# Designing a nanobody against the cyclin-dependent kinases regulatory subunit

Target, the cyclin-dependent kinases regulatory subunit: MAHKQIYYSDKYDDEEFEYRHVMLPKDIAKLVPKTHLLSESEWRNLGVQQSQGWVHYMIHEPEPHILLFRRPLPKKPEK

Starting nanobody, numbered sequentially rather than by an antibody scheme: EVQLLESGGGEVQPGGSLRLSCAASGFTFRRYFMSWYRQAPGKQREWVSVILLGGGTLYAESVKGRFTISRDNAKNTLYLQMSSLRAEDTAVYYCAKKDSSGDTSSEYYWGQGTLVTVKP

Folding the sequences together gives this model.
């Protein structure tokens, strides 16, 4: 089975967080719980591979196969 | 009171372009997902596009590559640039704000809609 279809978006940010979204293939997406935001162990168990600190923060219901992640921006290097 | 006012609809030839606007008030606009939905006559309302926190964008497959969602946070305005329009795009287009308090998740505030008609 091909799992190469987990898609990782480029990062985007605002003043407080960096964000990314991850698109799951349909076979994996049907395993996503609909009742809660995923813990780190849960989304890693689905095959998502990304650095630490990412938090599943919101469900986009029209596209439940898309996981929305954010993490705090690192502290600003100047002032 | 949350208010969403769509505009920019009209008649257009196939292959044409339109830009829809949605003027928003009654909430801190920049802090919310903003979406476009549409409803063709006799059909259920369907999702078209969303602009996410931080500026990420997602599109329904049927419009990907033809529509561009954007926002101007200084003007509290959401946009949908539509190009390469087809007869199947004929619908009333709605601006929608998702209620993001807690996990309630499926509650939306809607505008009155603006009609887009693509002539056959």
């Amino acid at each position: 089975m091909a799992h190469k279809q987990i898609y990782y978006s480029d990062k985007y940010d605002d003043e407080e967080f960096e964000y990314r979204h991850v698109m799951l293939p349909k076979d994996i997406a049907k395993l996503v719980p609909k009742t809660h935001l995923l813990s780190e162990s849960e989304w890693r168990n689905l095959g998502v591979q990304q650095s630490q600190g990412w938090v599943h923060y919101m469900i986009h219901e029209p596209e439940p196969h898309i996981l929305l992640f954010r993490r705090p921006l690192p502290k600003k290097p100047e002032k | 009171e949350v208010q969403l006012l769509e505009s920019g609809g009209g008649e257009v030839q196939p292959g044409g372009s339109l830009r829809l606007s949605c003027a928003a008030s009654g909430f801190t606009f920049r802090r919310y997902f903003m979406s476009w939905y549409r409803q063709a006559p006799g059909k259920q309302r369907e999702w078209v596009s969303v602009i996410l926190l931080g500026g990420g964008t997602l599109y329904a497959e049927s419009v990907k590559g033809r529509f561009t969602i954007s926002r101007d946070n200084a003007k509290n305005t959401l946009y949908l640039q539509m190009s390469s329009l087809r007869a199947e795009d004929t619908a009333v287009y709605y601006c929608a704000k998702k209620d993001s308090s807690g996990d309630t998740s499926s509650e939306y505030y809607w505008g009155q809609g603006t009609l887009v008609t693509v002539k056959p």

All structures and outcomes here were computed from models of the binding interface, and none was measured.

## Step 1: Phe33 to Ala and Leu58 to Asn

Changing Phe33 to Ala and Leu58 to Asn in the nanobody made predicted binding far weaker. Phe33 in CDR1 had rested against target Met58, and Leu58 in CDR2 against target His21 and Ile66. The variant could not be placed reliably on the target. Lost hydrophobic contact was a likely cause, although the two changes could not be separated. The starting design remained the template, the best design so far.

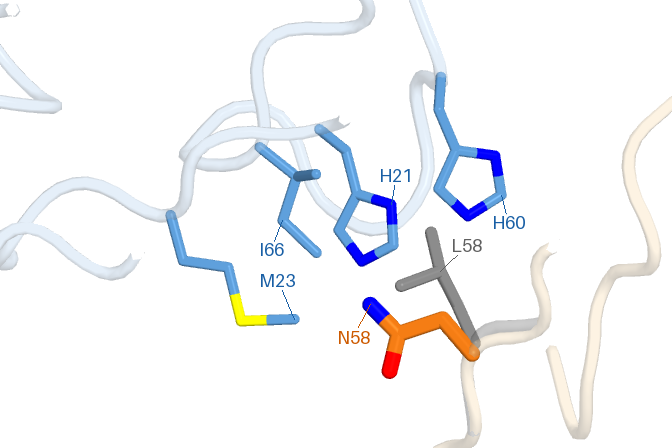
Leu58 to Asn, with the variant overlaid on the earlier pose, showing the old side chain in gray, the new one in orange, and target His21, Met23, His60 and Ile66 in blue. Throughout, dashed lines are the polar contacts of just the one model drawn; the text goes by what most predictions agree on, which may be fewer bonds.

## Step 2: Asp103 to Gln

Predicted affinity increased when Asp103 in CDR3 became Gln. The aspartate had made no lasting contact, whereas the glutamine lay against target Leu37 and formed a backbone-to-backbone hydrogen bond with target Ile59. Binder Thr104 also gained contact with Ile59. A longer, uncharged side chain may have let the loop settle more easily beside these nonpolar residues. Gln103 was carried into the template.

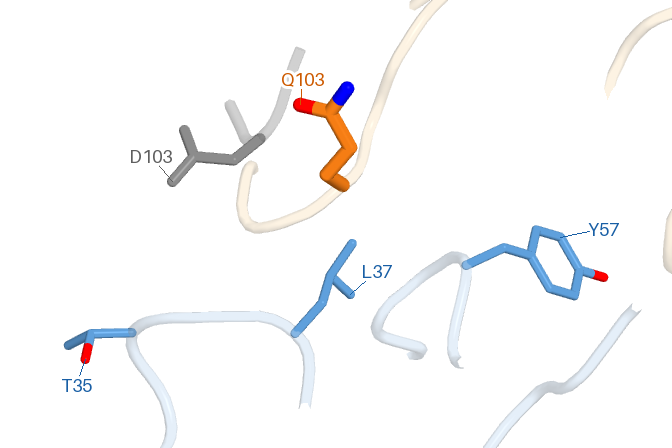
Asp103 to Gln, with target Thr35, Leu37 and Tyr57.

## Step 3: Gln103 to Trp and Thr104 to Met

Together, Gln103 to Trp and Thr104 to Met left predicted affinity about the same. The tryptophan spread across target Thr35, His36, Leu37, Met58 and Ile59 but lacked the backbone hydrogen bond to Ile59. Binder Thr104 had contacted target His36 and Ile59, while the methionine only grazed Thr35. The gains and losses may have cancelled, and neither change was kept.

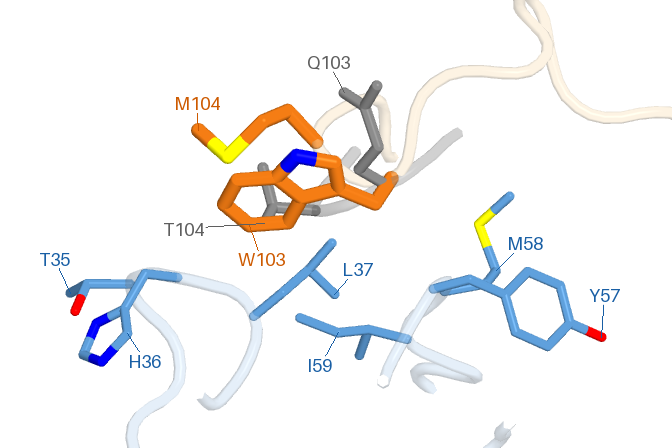
Gln103 to Trp and Thr104 to Met, with target Thr35 to Leu37 and Tyr57 to Ile59.

## Step 4: Gly102 to Ser

Replacing Gly102 with Ser made no appreciable difference to predicted binding. This CDR3 glycine had only brushed target Met58, and the serine found no steady partner, so little seemed to be gained or lost. The template kept its glycine.

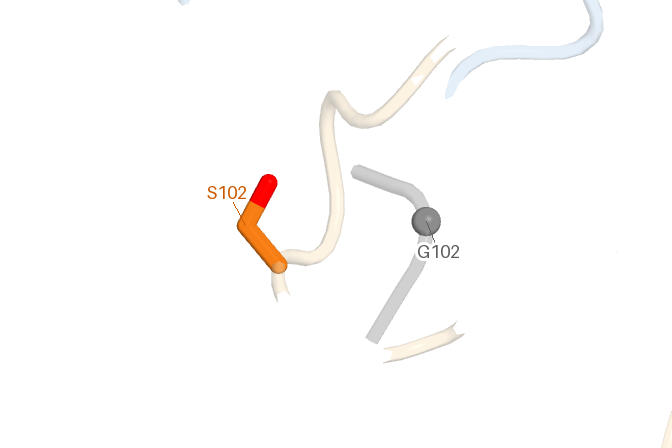
Gly102 to Ser, with the old binder overlaid on the new pose and no target residue near enough to draw.

## Step 5: Gln103 to Phe

With Gln103 changed to Phe, predicted affinity held roughly level. The phenylalanine retained contact with target Leu37, but the backbone hydrogen bond to target Ile59 disappeared. An aromatic ring suits a leucine neighbor, which may have offset that loss. Gln103 stayed in the template.

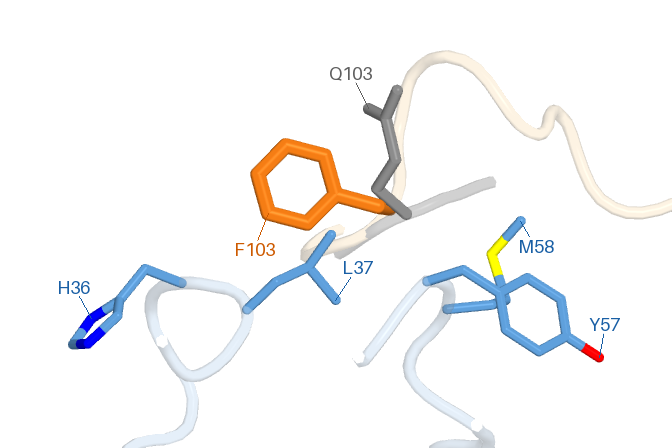
Gln103 to Phe, with target His36, Leu37, Tyr57 and Met58.

## Step 6: Ser106 to Leu

Ser106 to Leu in CDR3 decreased predicted affinity. Both residues sat against target Glu61, but with leucine present, binder Gln103 lost its backbone hydrogen bond to target Ile59. A bulky nonpolar group was probably a poorer neighbor for the carboxylate and may have shifted the loop. The change was dropped.

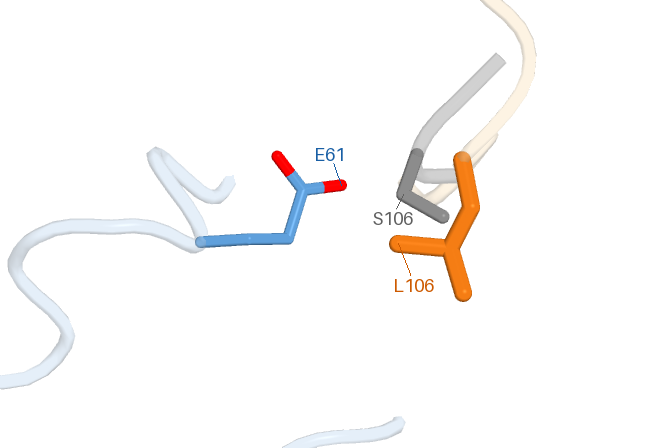
Ser106 to Leu, with target Glu61.

## Step 7: Gly54 to Ile and Thr57 to Tyr

When Gly54 became Ile and Thr57 became Tyr, both in CDR2, predicted affinity fell sharply. Gly54 had lightly touched target Tyr12, Asp13, Asp14 and Tyr19, while Thr57 had no stable contact. The variant had no dependable bound arrangement. A branched side chain may not have fitted in place of the glycine, but this step could not assign the loss to either change. The template was unchanged.

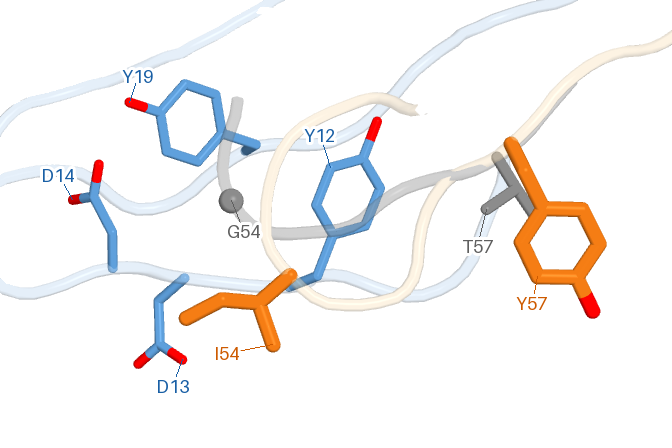
Gly54 to Ile and Thr57 to Tyr, with target Tyr12, Asp13, Asp14 and Tyr19.

## Step 8: Leu53 to Pro

Predicted binding was far weaker after Leu53 was changed to Pro. The CDR2 leucine had nestled against target Tyr19 and Tyr57, and the proline variant could not be positioned with confidence. Proline has less reach and restricts the backbone, so it may have both removed contact with the rings and distorted the loop. Leu53 was retained.

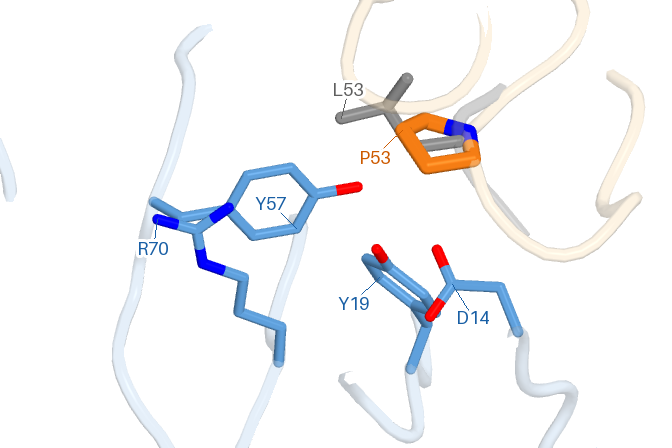
Leu53 to Pro, with target Asp14, Tyr19, Tyr57 and Arg70.

## Step 9: Val50 to Gln

Val50 to Gln caused a large decrease in predicted affinity. The valine, at the start of CDR2, had pressed against target His60, and no reliable complex emerged with glutamine. A longer, polar side chain was plausibly hard to accommodate where a compact nonpolar one had fitted. The template kept Val50.

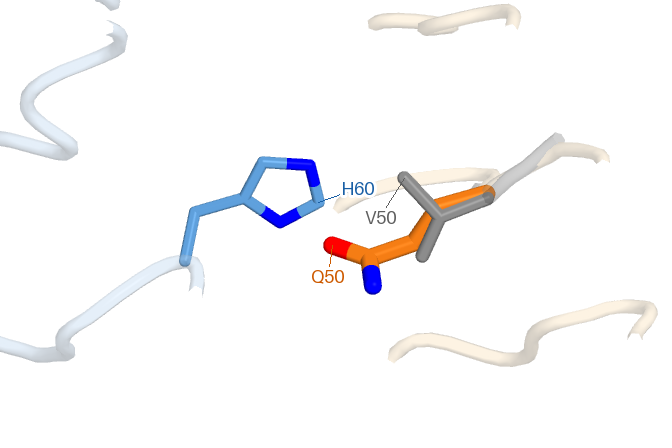
Val50 to Gln, with target His60.

## Step 10: Phe29 to Leu

Changing Phe29 to Leu in CDR1 made predicted binding far stronger. Neither residue had a steady contact with the target. Next door, binder Arg30 gained a salt bridge with target Glu15, while binder Gln103 lost its backbone hydrogen bond to target Ile59. The smaller side chain may have altered how CDR1 sat on the nanobody, though the contacts did not clearly account for so large a gain. Leu29 joined Gln103 in the template.

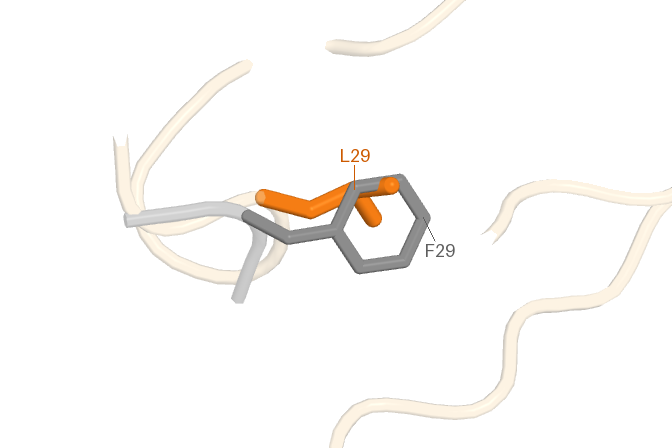
Phe29 to Leu, with no target residue near enough to draw.

## Step 11: Gly54 to Phe

Predicted affinity fell steeply when Gly54 became Phe. The glycine had skimmed target Tyr12, Asp13, Asp14 and Tyr19, and with phenylalanine the nanobody's placement became uncertain. This single change suggested that the site lacked room for a large side chain, or that the loop needed glycine's backbone freedom. It was not kept.

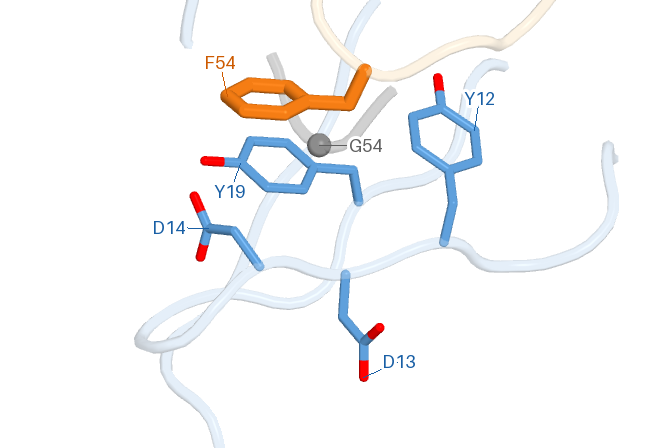
Gly54 to Phe, with target Tyr12, Asp13, Asp14 and Tyr19.

## Step 12: Lys98 to Arg and Gly102 to Ser

With Lys98 changed to Arg and Gly102 to Ser, both in CDR3, predicted affinity rose. The arginine preserved the lysine's contact with target Met58 and its hydrogen bond to the Ile59 backbone, but not its salt bridge with Glu61. Ser102, like the glycine, only grazed Met58. Binder Gln103 regained its backbone bond with target Ile59, contacted Met58 and hydrogen-bonded to the Tyr57 backbone. Meanwhile, binder Leu53 lost contact with target Tyr57, and binder Tyr108 lost a hydrogen bond to target Glu61.

Closer seating of Gln103 may have outweighed these losses. Ser102 alone had been neutral in step 4, but on an earlier template, so neither change could take sole credit. Both were carried forward.

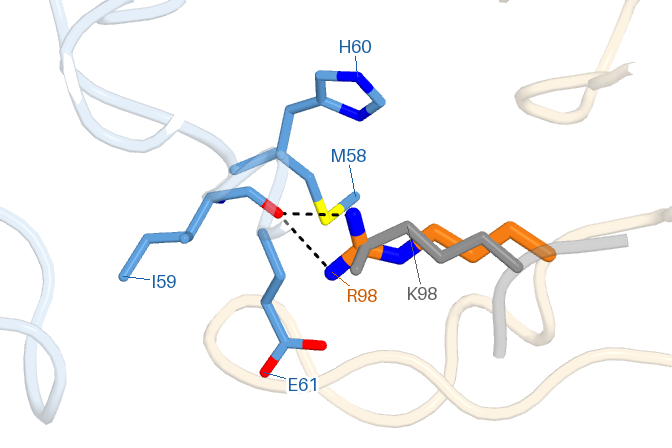
Lys98 to Arg, with target Met58, Ile59, His60 and Glu61.

## Step 13: Gly54 to Leu

Gly54 to Leu greatly weakened predicted binding. The glycine had still lain just within reach of target Tyr12, Asp13, Asp14 and Tyr19, and the leucine variant gave no trustworthy complex. This matched the variants carrying Ile or Phe and supported the inference that the position could not take bulk. Gly54 stayed.

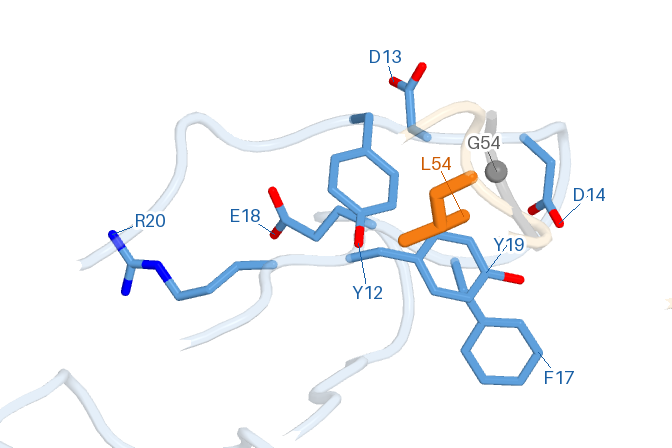
Gly54 to Leu, with the variant overlaid on the earlier pose, near target Tyr12 to Asp14 and Phe17 to Arg20.

## Step 14: Gly56 to Ala and Thr104 to Glu

Predicted affinity decreased when Gly56 became Ala and Thr104 became Glu. In CDR2, the alanine firmed up a faint contact with target Tyr12. In CDR3, the glutamate kept the threonine's contacts with target His36, Leu37 and Ile59, lost Thr35 and added a hydrogen bond to the Leu37 backbone. Elsewhere, binder Leu53 regained target Tyr57, but binder Leu58 lost target His21, and Gln103 lost its bond to the Tyr57 backbone. A charge beside a partly nonpolar patch may have unsettled the fit. Neither change was kept.

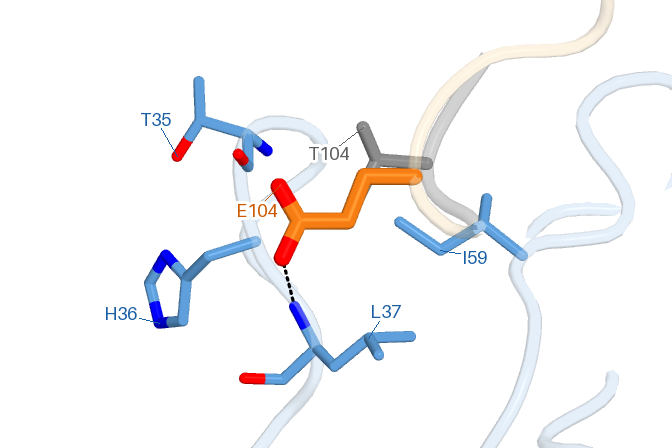
Thr104 to Glu, with target Thr35, His36, Leu37 and Ile59.

## Step 15: Gly56 to Ala

On its own, Gly56 to Ala left predicted affinity essentially unchanged. The alanine again rested on target Tyr12, which the glycine had scarcely reached, but brought no evident benefit. This pointed to Glu104, alone or combined with Ala56, as the source of the decrease in step 14. The template kept Gly56.

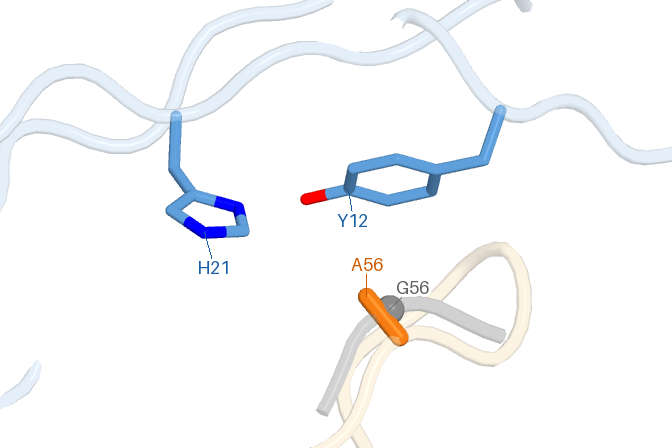
Gly56 to Ala, with target Tyr12 and His21.

## Step 16: Arg30 to Ser

After Arg30 in CDR1 was changed to Ser, predicted binding was about as strong as before. The salt bridge with target Glu15 vanished, and the serine made no lasting contact. Salt bridges often contribute little when water competes for the charges, and this one now seemed unlikely to explain the gain in step 10. Arg30 was retained.

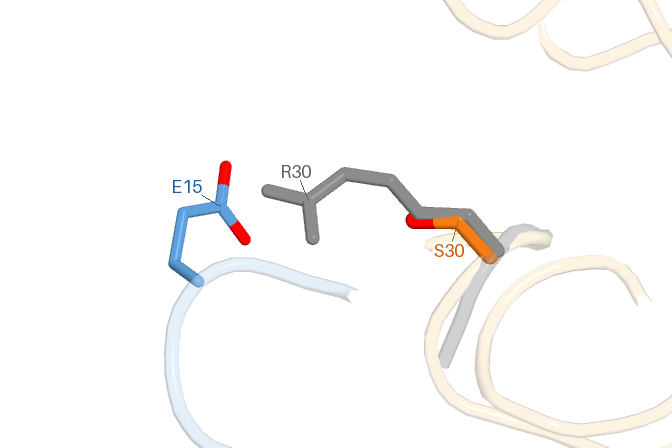
Arg30 to Ser, with target Glu15.

## The final design

The best design was the template from step 12, carrying Phe29 to Leu, Lys98 to Arg, Gly102 to Ser and Asp103 to Gln. Its predicted binding was far stronger than that of the start, and its interface was modelled with confidence.

Final sequence: EVQLLESGGGEVQPGGSLRLSCAASGFTLRRYFMSWYRQAPGKQREWVSVILLGGGTLYAESVKGRFTISRDNAKNTLYLQMSSLRAEDTAVYYCAKRDSSSQTSSEYYWGQGTLVTVKP

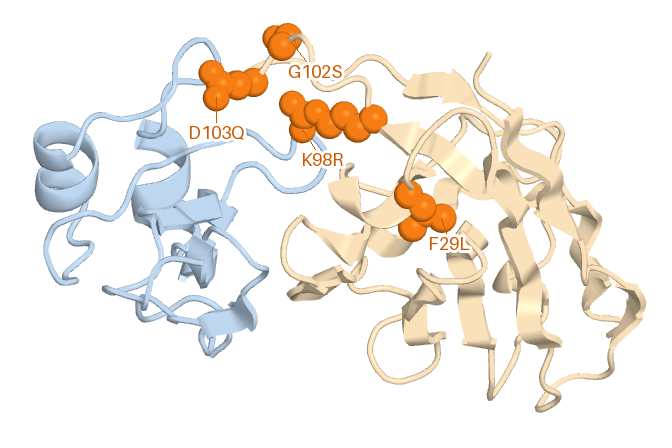
The whole final complex, with the target in pale blue, the binder in pale orange and the side chains that differ from the start as orange spheres.

## What the predictions favored for this target

The predictions favored a nonpolar binder face. Binder Phe33 met target Tyr57, Met58 and Leu68, and compact Val50 met His60. Binder Leu53 lay on target Tyr19, and binder Leu58 on His21 and Ile66. Two binder residues that were never varied completed the face: Trp47 against target His60, Pro62 and Glu63, and Leu52 against Leu68.

In CDR3, the favored design hydrogen-bonded to the target backbone, reaching Ile59 through Arg98 and both Tyr57 and Ile59 through Gln103. Position 103 did better with neutral Gln than with Asp, and aromatic variants brought no further gain. Small polar residues suited positions 104 and 106. In CDR1, Leu was strongly favored over Phe at position 29, apparently through an indirect effect, while the Arg30 salt bridge was dispensable.

The predictions argued against bulk at binder position 54, proline at 53, glutamine at 50, leucine at 106 and probably glutamate at 104, and against removing the hydrophobic side chains at 33 and 58 together.